# Substitutions in a nanobody against ComFB

The target is the competence protein ComFB from Paenibacillaceae.

Target sequence: MVRNLMEEIVKQCLDEMMGAQESLKGCDVKTQDDIMAIALNSLPPKYVSSLQGEMFIKAQAQQMKPEVYRELSLAAEKVLNYSRKSEFQQPSE

Starting nanobody, numbered sequentially along the chain: QVQLVESGGGLVQAGGSLRLSCAASGFTGNPLTSYWYRQAPGKEREWVAAIFSFPDLTEYADSVKGRFTISRDNAKNTVYLQMNSLKPEDTAVYYCYVFFRRGYWGQGTQVTVSA

Folding the sequences together gives this model.
């Protein structure tokens, strides 16, 4: 089964940031999903179809984290700012 | 209520240095991101520098790379912009923008670089 491992890496990084960053503390699931969607659209996908492919990408995950954290930070700004400034507008896709 | 107050601007000769400060009040904790922008007369506001708390990364506009350094002192809740080798083209009002749960702008500080 083909899947994008970047989804798991992004989720893990967001959880770490929410635990460490007061700015993101208490974000609900909808907000987290919006943040992840924006970040994932700005990151290269990591498609895998085998256990060996999965192990290869996971071995490289630590090196990918700085870029993932950066994109998550930018995504969080978009989601949290837009949600507060305009309740009649959707966050940027 | 959150307030950002920039300071450290002024008049300086080309080749000189200034350090801008952006002191935040009304919250405690690390901002997710902090930025410096500038706006010259008759021009649009442009991004100058960014500092991220995660992954502790700094970024710069091409026009200031190697001359400007953004930094943050979390104990003082203050963001700095060290500006070296200043040029007349750096003349602008400098604004800080800090994101802590939402974004906040400072009022700006004037930097004027004479030939």
């Amino acid at each position: 089964m083909v899947r994008n491992l970047m989804e798991e890496i992004v989720k893990q990084c967001l959880d770490e940031m929410m635990g460490a960053q007061e700015s993101l503390k208490g974000c609900d699931v909808k907000t987290q999903d919006d943040i992840m969607a924006i970040a994932l659209n700005s990151l290269p996908p990591k498609y895998v179809s085998s256990l060996q492919g999965e192990m290869f990408i996971k071995a490289q995950a630590q090196q990918m984290k700085p870029e993932v954290y950066r994109e998550l930070s930018l995504a969080a700004e978009k989601v949290l700012n837009y949600s507060r400034k305009s309740e009649f507008q959707q966050p940027s896709e | 209520q959150v307030q950002l107050v920039e300071s450290g601007g002024g008049l300086v000769q080309a080749g000189g240095s200034l350090r801008l400060s952006c002191a935040a009040s009304g919250f405690t904790g690390n901002p997710l991101t902090s930025y410096w922008y500038r706006q010259a007369p008759g021009k649009e506001r442009e991004w100058v520098a960014a500092i991220f708390s995660f992954p502790d990364l700094t970024e710069y506009a091409d026009s200031v790379k190697g001359r400007f350094t953004i930094s943050r002192d979390n104990a003082k809740n203050t963001v700095y912009l060290q500006m070296n080798s200043l040029k007349p083209e750096d003349t602008a009002v400098y604004y800080c923008y800090v994101f802590f749960r939402r974004g906040y702008w400072g009022q700006g500080t004037q930097v004027t670089v004479s030939a």

All structures and effects on binding are judgments from a computer model, and none has been measured.

## CDR1 and the base of CDR3

Round 1 pairs Y35K with Y104W, and here the substitutions raise predicted binding. The binder's Y35 forms a hydrogen bond with target E77; lysine replaces this with a salt bridge, a natural match for a carboxylate. W104 brushes target F88, where tyrosine had no steady contact. Either change could supply the gain, and both enter the working design.

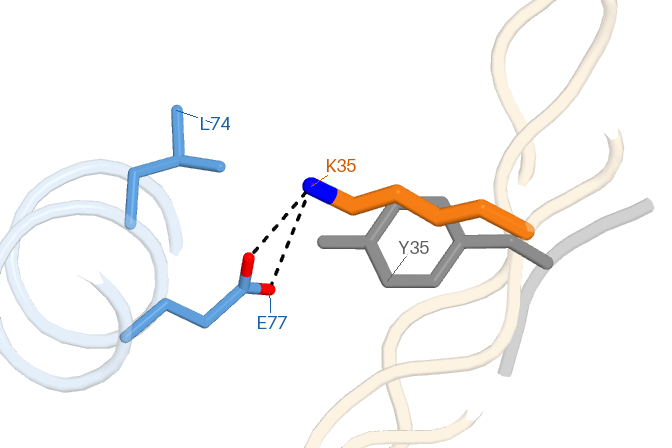
Y35K beside target L74 and E77, with the old side chain gray, the new one orange and target residues blue. These views use one predicted model apiece and draw its polar contacts as dashes; a bond that most other predictions lack is treated as absent in the text.

Given P31N in round 2, the variant is expected to fall short of the working design in binding. Proline only grazes target Q21 and asparagine finds no lasting partner, while the binder's F54 also loses its packing against Q21. Proline restricts the backbone, so it may help by holding CDR1 in shape. P31 stays.

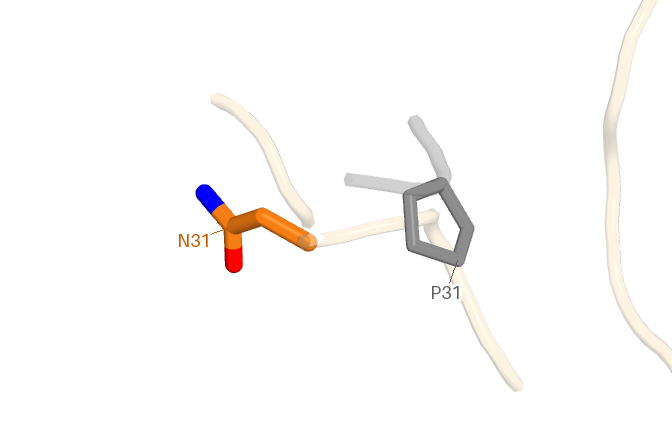
P31N, with the old binder laid onto the new pose and no target residue near enough to draw.

## CDR2 and the neighboring loops

In round 3, given L32F and F54Y, predicted binding drops sharply. Like leucine, F32 lies against target Q21 and S73, and it also reaches M17, L24 and A76. Y54 keeps the old ring's packing but loses its backbone hydrogen bond to target S73, and the binder's Y97 loses a hydrogen bond to target N81. The extra bulk may disturb the fit, and the pair is discarded.

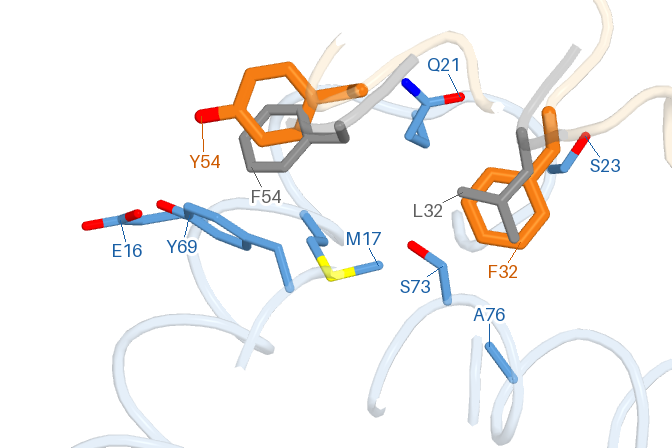
L32F and F54Y among target M17, Q21, Y69, S73 and A76.

In round 4, the F54I and R101T variant is predicted to be less able to bind. I54 retains target M17, Q21 and Y69 but no longer reaches A20. T101 gives up arginine's salt bridge to target E22 and its backbone hydrogen bonds to S23 and R84. The larger loss of contact is at binder position 101, though neither substitution is tested alone. Neither is kept.

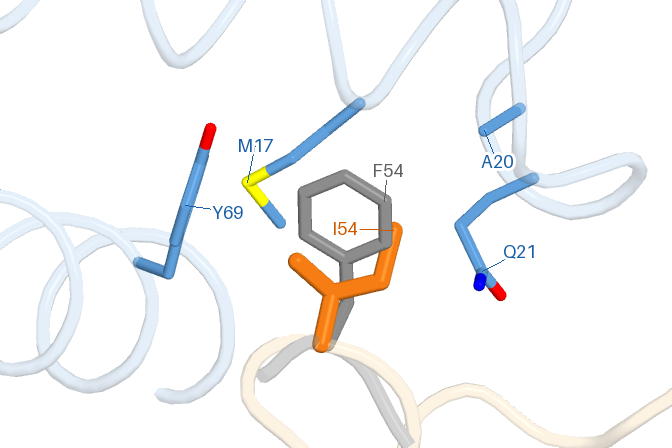
F54I beside target M17, A20, Q21 and Y69.

When L32A and F52L are introduced in round 5, modelled binding is greatly weakened. Alanine only skims the target where leucine rested on Q21 and S73. The binder's F52 spans target R70, S73 and L74, whereas L52 reaches only S73, and the binder's T33 trades target E77 for S73. The smaller side chains probably leave this surface underfilled, and both are dropped.

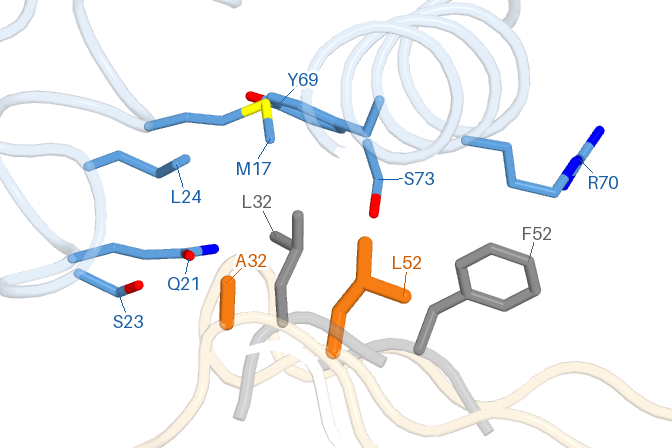
L32A and F52L near target Q21, S23, R70 and S73.

Round 6 combines F54M with P55G, which raises predicted binding. M54 lies against target M17, Q21 and Y69, without the A20 contact or the backbone hydrogen bond to S73. G55 gives up proline's packing on target P66 and only grazes Y69. These contacts do not explain the gain, although a flexible side chain beside a flexible backbone may let CDR2 settle more comfortably. Both substitutions join the working design.

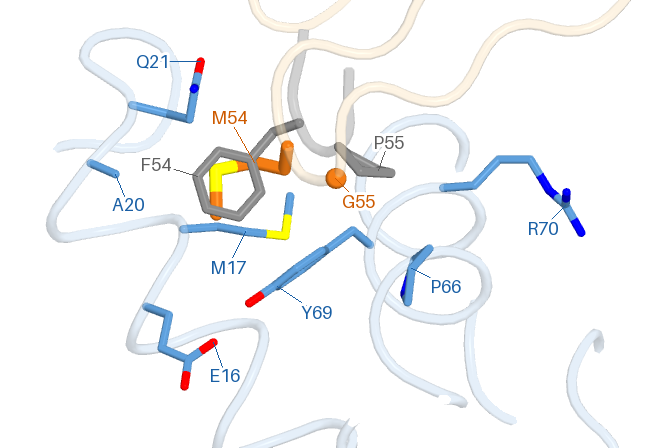
F54M and P55G near target M17, A20, Q21, P66 and Y69.

## CDR3 and its partners in CDR1 and CDR2

Given L32K and R102I in round 7, the variant is expected to bind far less well than the working design. I102 rests on target R84, as arginine did, but K32 has no stable contact. The binder shifts, and its T33 lets go of target E77. A charged side chain may be poorly suited to the space leucine fills. The pair is set aside.

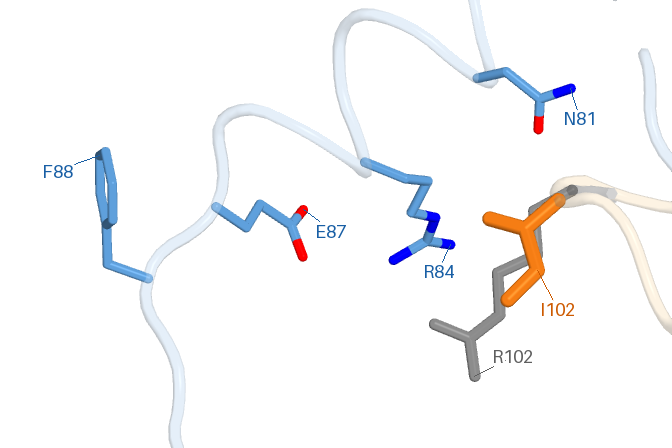
R102I beside target N81, R84, E87 and F88.

In round 8, with L32V and F99W, computed binding falls steeply. W99 preserves the packing against target S23, E77, L80 and N81 and adds a hydrogen bond to N81. The shorter V32 loses target Q21, and the binder's T33 no longer packs against target E77. Either valine's short reach or tryptophan's bulk could outweigh the new bond, and neither is retained.

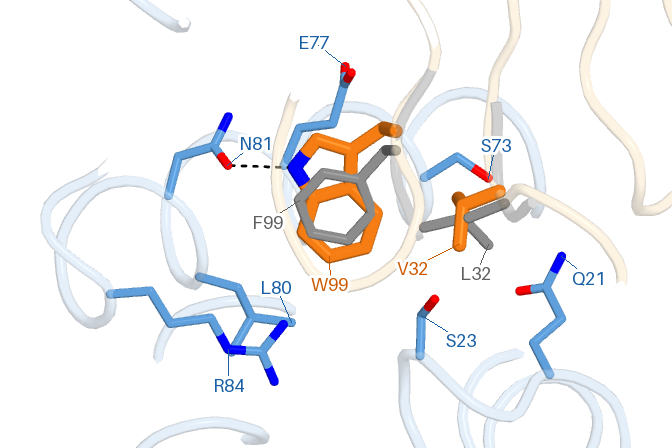
L32V and F99W among target Q21, S23, S73, E77, L80 and N81.

Round 9's F100Y variant is predicted to be about as able to bind as the working design. Either ring lies against target E22, and the added hydroxyl finds no hydrogen-bond partner on the target. The binder's R101 stops packing against that glutamate, at no evident cost. F100 remains.

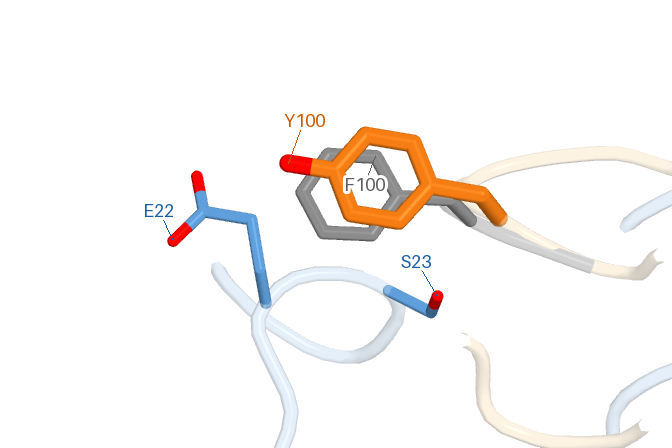
F100Y beside target E22 and S23.

When R101Y is introduced in round 10, predicted binding is left essentially unchanged. Tyrosine loses the salt bridge to target E22 but keeps the backbone hydrogen bond to S23 and packs against R84. The salt bridge thus appears dispensable here, perhaps because the new packing compensates. The working design keeps R101.

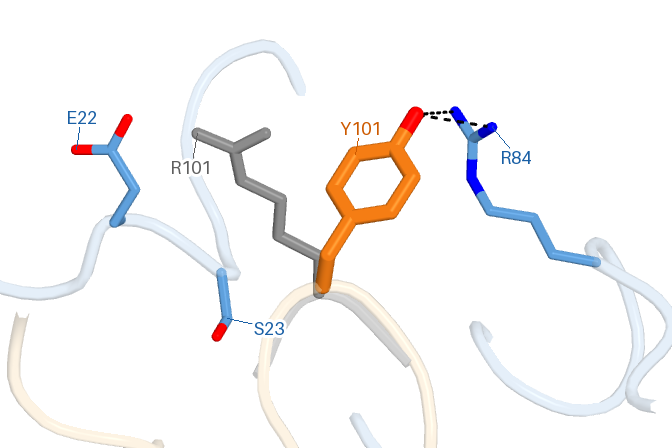
R101Y near target E22, S23 and R84.

Round 11 pairs P31S with L32P, which lowers predicted binding substantially. Neither new residue holds a contact with the target, and the binder's T33 again separates from target E77. Moving the proline one position along may reshape CDR1 as well as removing leucine's packing. Both substitutions are rejected.

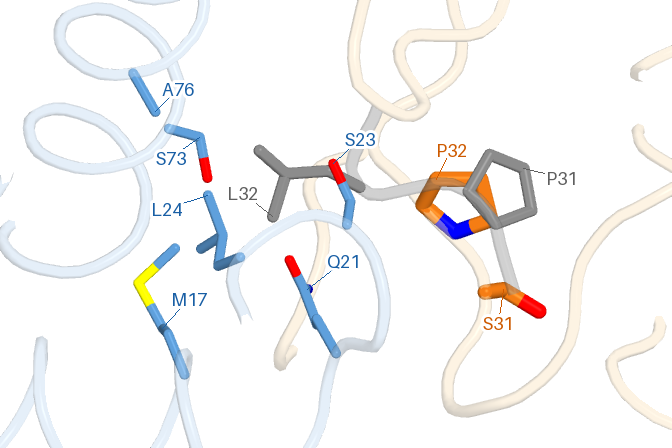
P31S and L32P near target M17, Q21, L24 and S73.

Given T33I and F99P in round 12, the variant is expected to fall far short of the working design in binding. No reliable arrangement of the complex emerges, so the new contacts are unknown. Isoleucine lacks the hydroxyl that threonine can offer target E77, and proline removes a ring that spans target S23, E77, L80 and N81. Either loss could be serious, and the original residues stay.

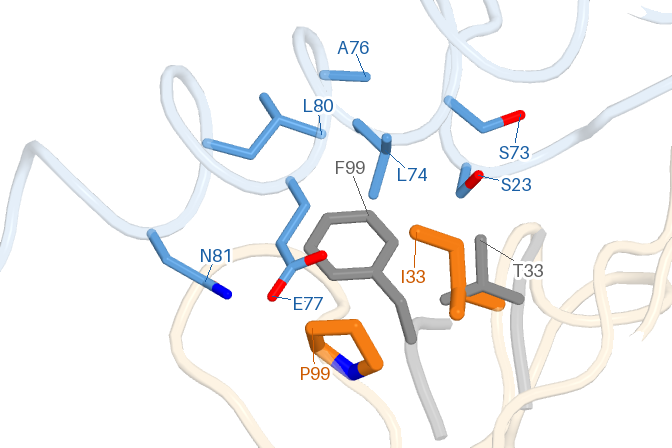
T33I and F99P with target S23, S73, E77, L80 and N81.

In round 13, given F100N, modelled binding drops. Asparagine loses the packing against target E22 and makes only glancing contact with S23. Since tyrosine is tolerated here, a broad ring seems to suit this position better than a small polar group. F100 is retained.

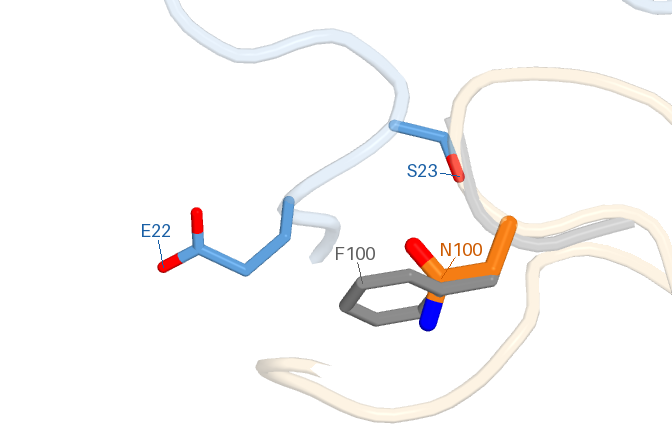
F100N beside target E22 and S23.

Round 14's M54F and R102G variant is predicted to be much less able to bind. F54 regains target A20, but G102 only brushes N81 and R84, and the binder's R101 loses its backbone hydrogen bond to target S23. Glycine may loosen CDR3, though the return to phenylalanine could also contribute. Neither is carried forward.

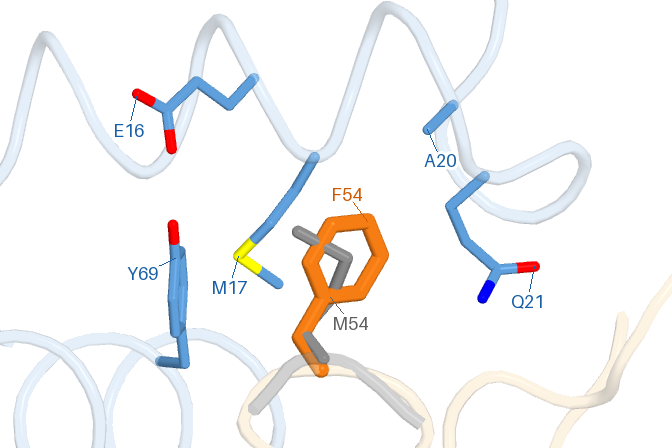
M54F beside target M17, A20, Q21 and Y69.

When R102Y is introduced in round 15, predicted binding is improved. Arginine packs only against target R84, whereas tyrosine lies along N81, R84, K85, F88 and Q89. The binder's R101 also gains a salt bridge to target E87, despite now sitting near the like charge of R84. A neutral ring plausibly suits this patch, with its basic and aromatic residues, better than another positive charge. Y102 enters the working design.

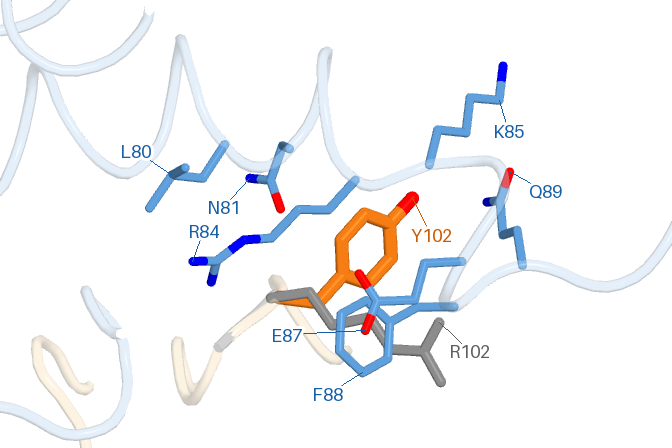
R102Y among target N81, R84, K85, F88 and Q89.

## Around target Q21, E22 and E77

Round 16 combines L32Y with S53Y, which lowers predicted binding sharply. Y32 forms a hydrogen bond to the backbone of target M17 and packs against M17, Q21, S23 and L24, while Y53 forfeits serine's hydrogen bond to target Q21. The binder shifts, parting its T33 from target E77 and its F52 from target S73. The rings probably crowd the site, and both are discarded.

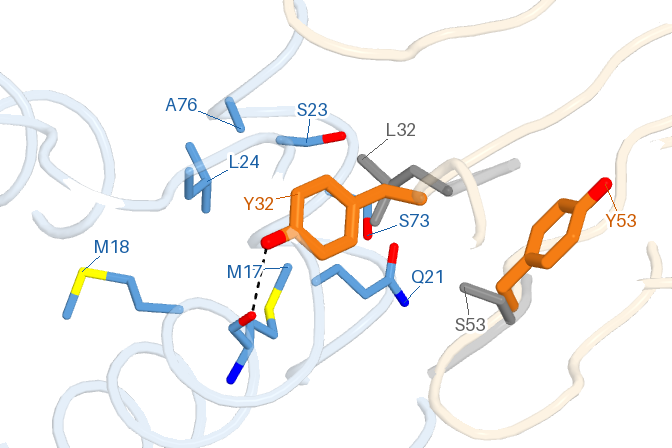
L32Y and S53Y near target M17, Q21, S23, L24 and S73.

Given T33K and R101Y in round 17, the variant is expected to bind far less well, and its placement on the target is uncertain. Lysine could in principle pair with target E77, but it is much longer than threonine and would sit near the binder's K35. The earlier tolerance of R101Y casts suspicion on T33K, although R101 has since gained contacts with target E87 and F88. The working design is unchanged.

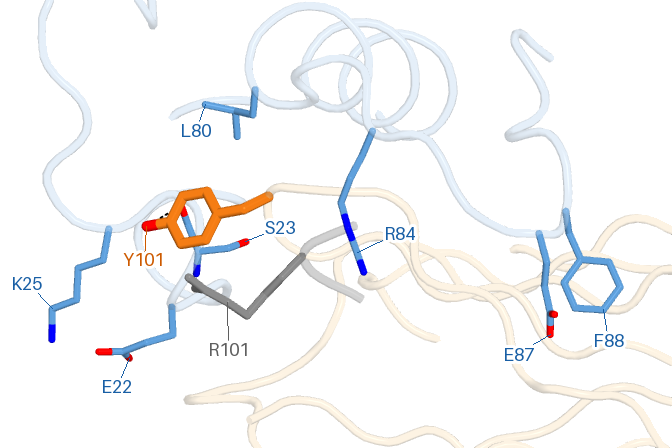
R101Y with target E22, S23, R84, E87 and F88.

In round 18, with K35Y and R101K, predicted binding drops steeply, and the model cannot place the binder with confidence. Tyrosine cannot form K35's salt bridge to target E77. K101 keeps a positive charge but lacks arginine's flat guanidinium group, which may matter near target E87 and F88. The two effects cannot be separated, and neither substitution is kept.

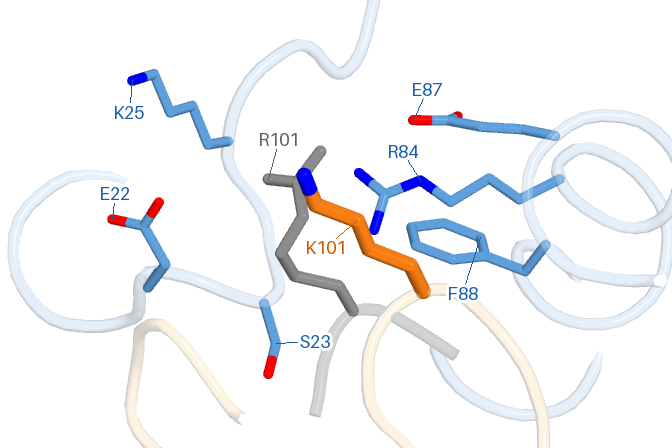
R101K near target E22, R84, E87 and F88, with the variant laid onto the earlier design's pose.

## What the predictions favor on ComFB

The best design carries Y35K, F54M, P55G, R102Y and Y104W. Its interface is modelled with confidence, and it is predicted to bind far better than the starting nanobody.

Final sequence: QVQLVESGGGLVQAGGSLRLSCAASGFTGNPLTSKWYRQAPGKEREWVAAIFSMGDLTEYADSVKGRFTISRDNAKNTVYLQMNSLKPEDTAVYYCYVFFRYGWWGQGTQVTVSA

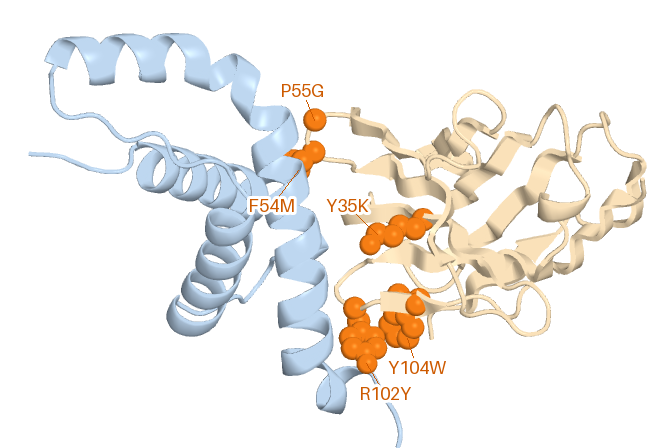
The whole final complex, with the target pale blue, the binder pale orange and side chains that differ from the start as orange spheres.

The predictions favor surrounding target E77 with complementary binder groups: hydroxyls at T33 and Y97, a positive charge at K35 and a ring at F99. Beside them, binder position 32 appears to need leucine's moderate, nonpolar bulk. Every replacement there accompanies a large predicted loss, though always with a second substitution.

In CDR2, the favored arrangement has F52 against target R70, S73 and L74, a small polar S53 at target Q21, and the flexible M54 and G55 pair near target M17 and Y69. The binder's E59 pairs with target R70 but is untested. In CDR3, the predictions favor a ring at position 100 against target E22 and tyrosine at 102 along the target's N81 to Q89 stretch, with R101 reaching target E87 and W104 on target F88.

Changes to avoid are those that remove the binder's P31, trade its interface rings for small side chains, or pull its T33 away from target E77. Added bulk is favored at binder position 102, but around position 32 larger rings gain contacts in variants that are predicted to bind much less well.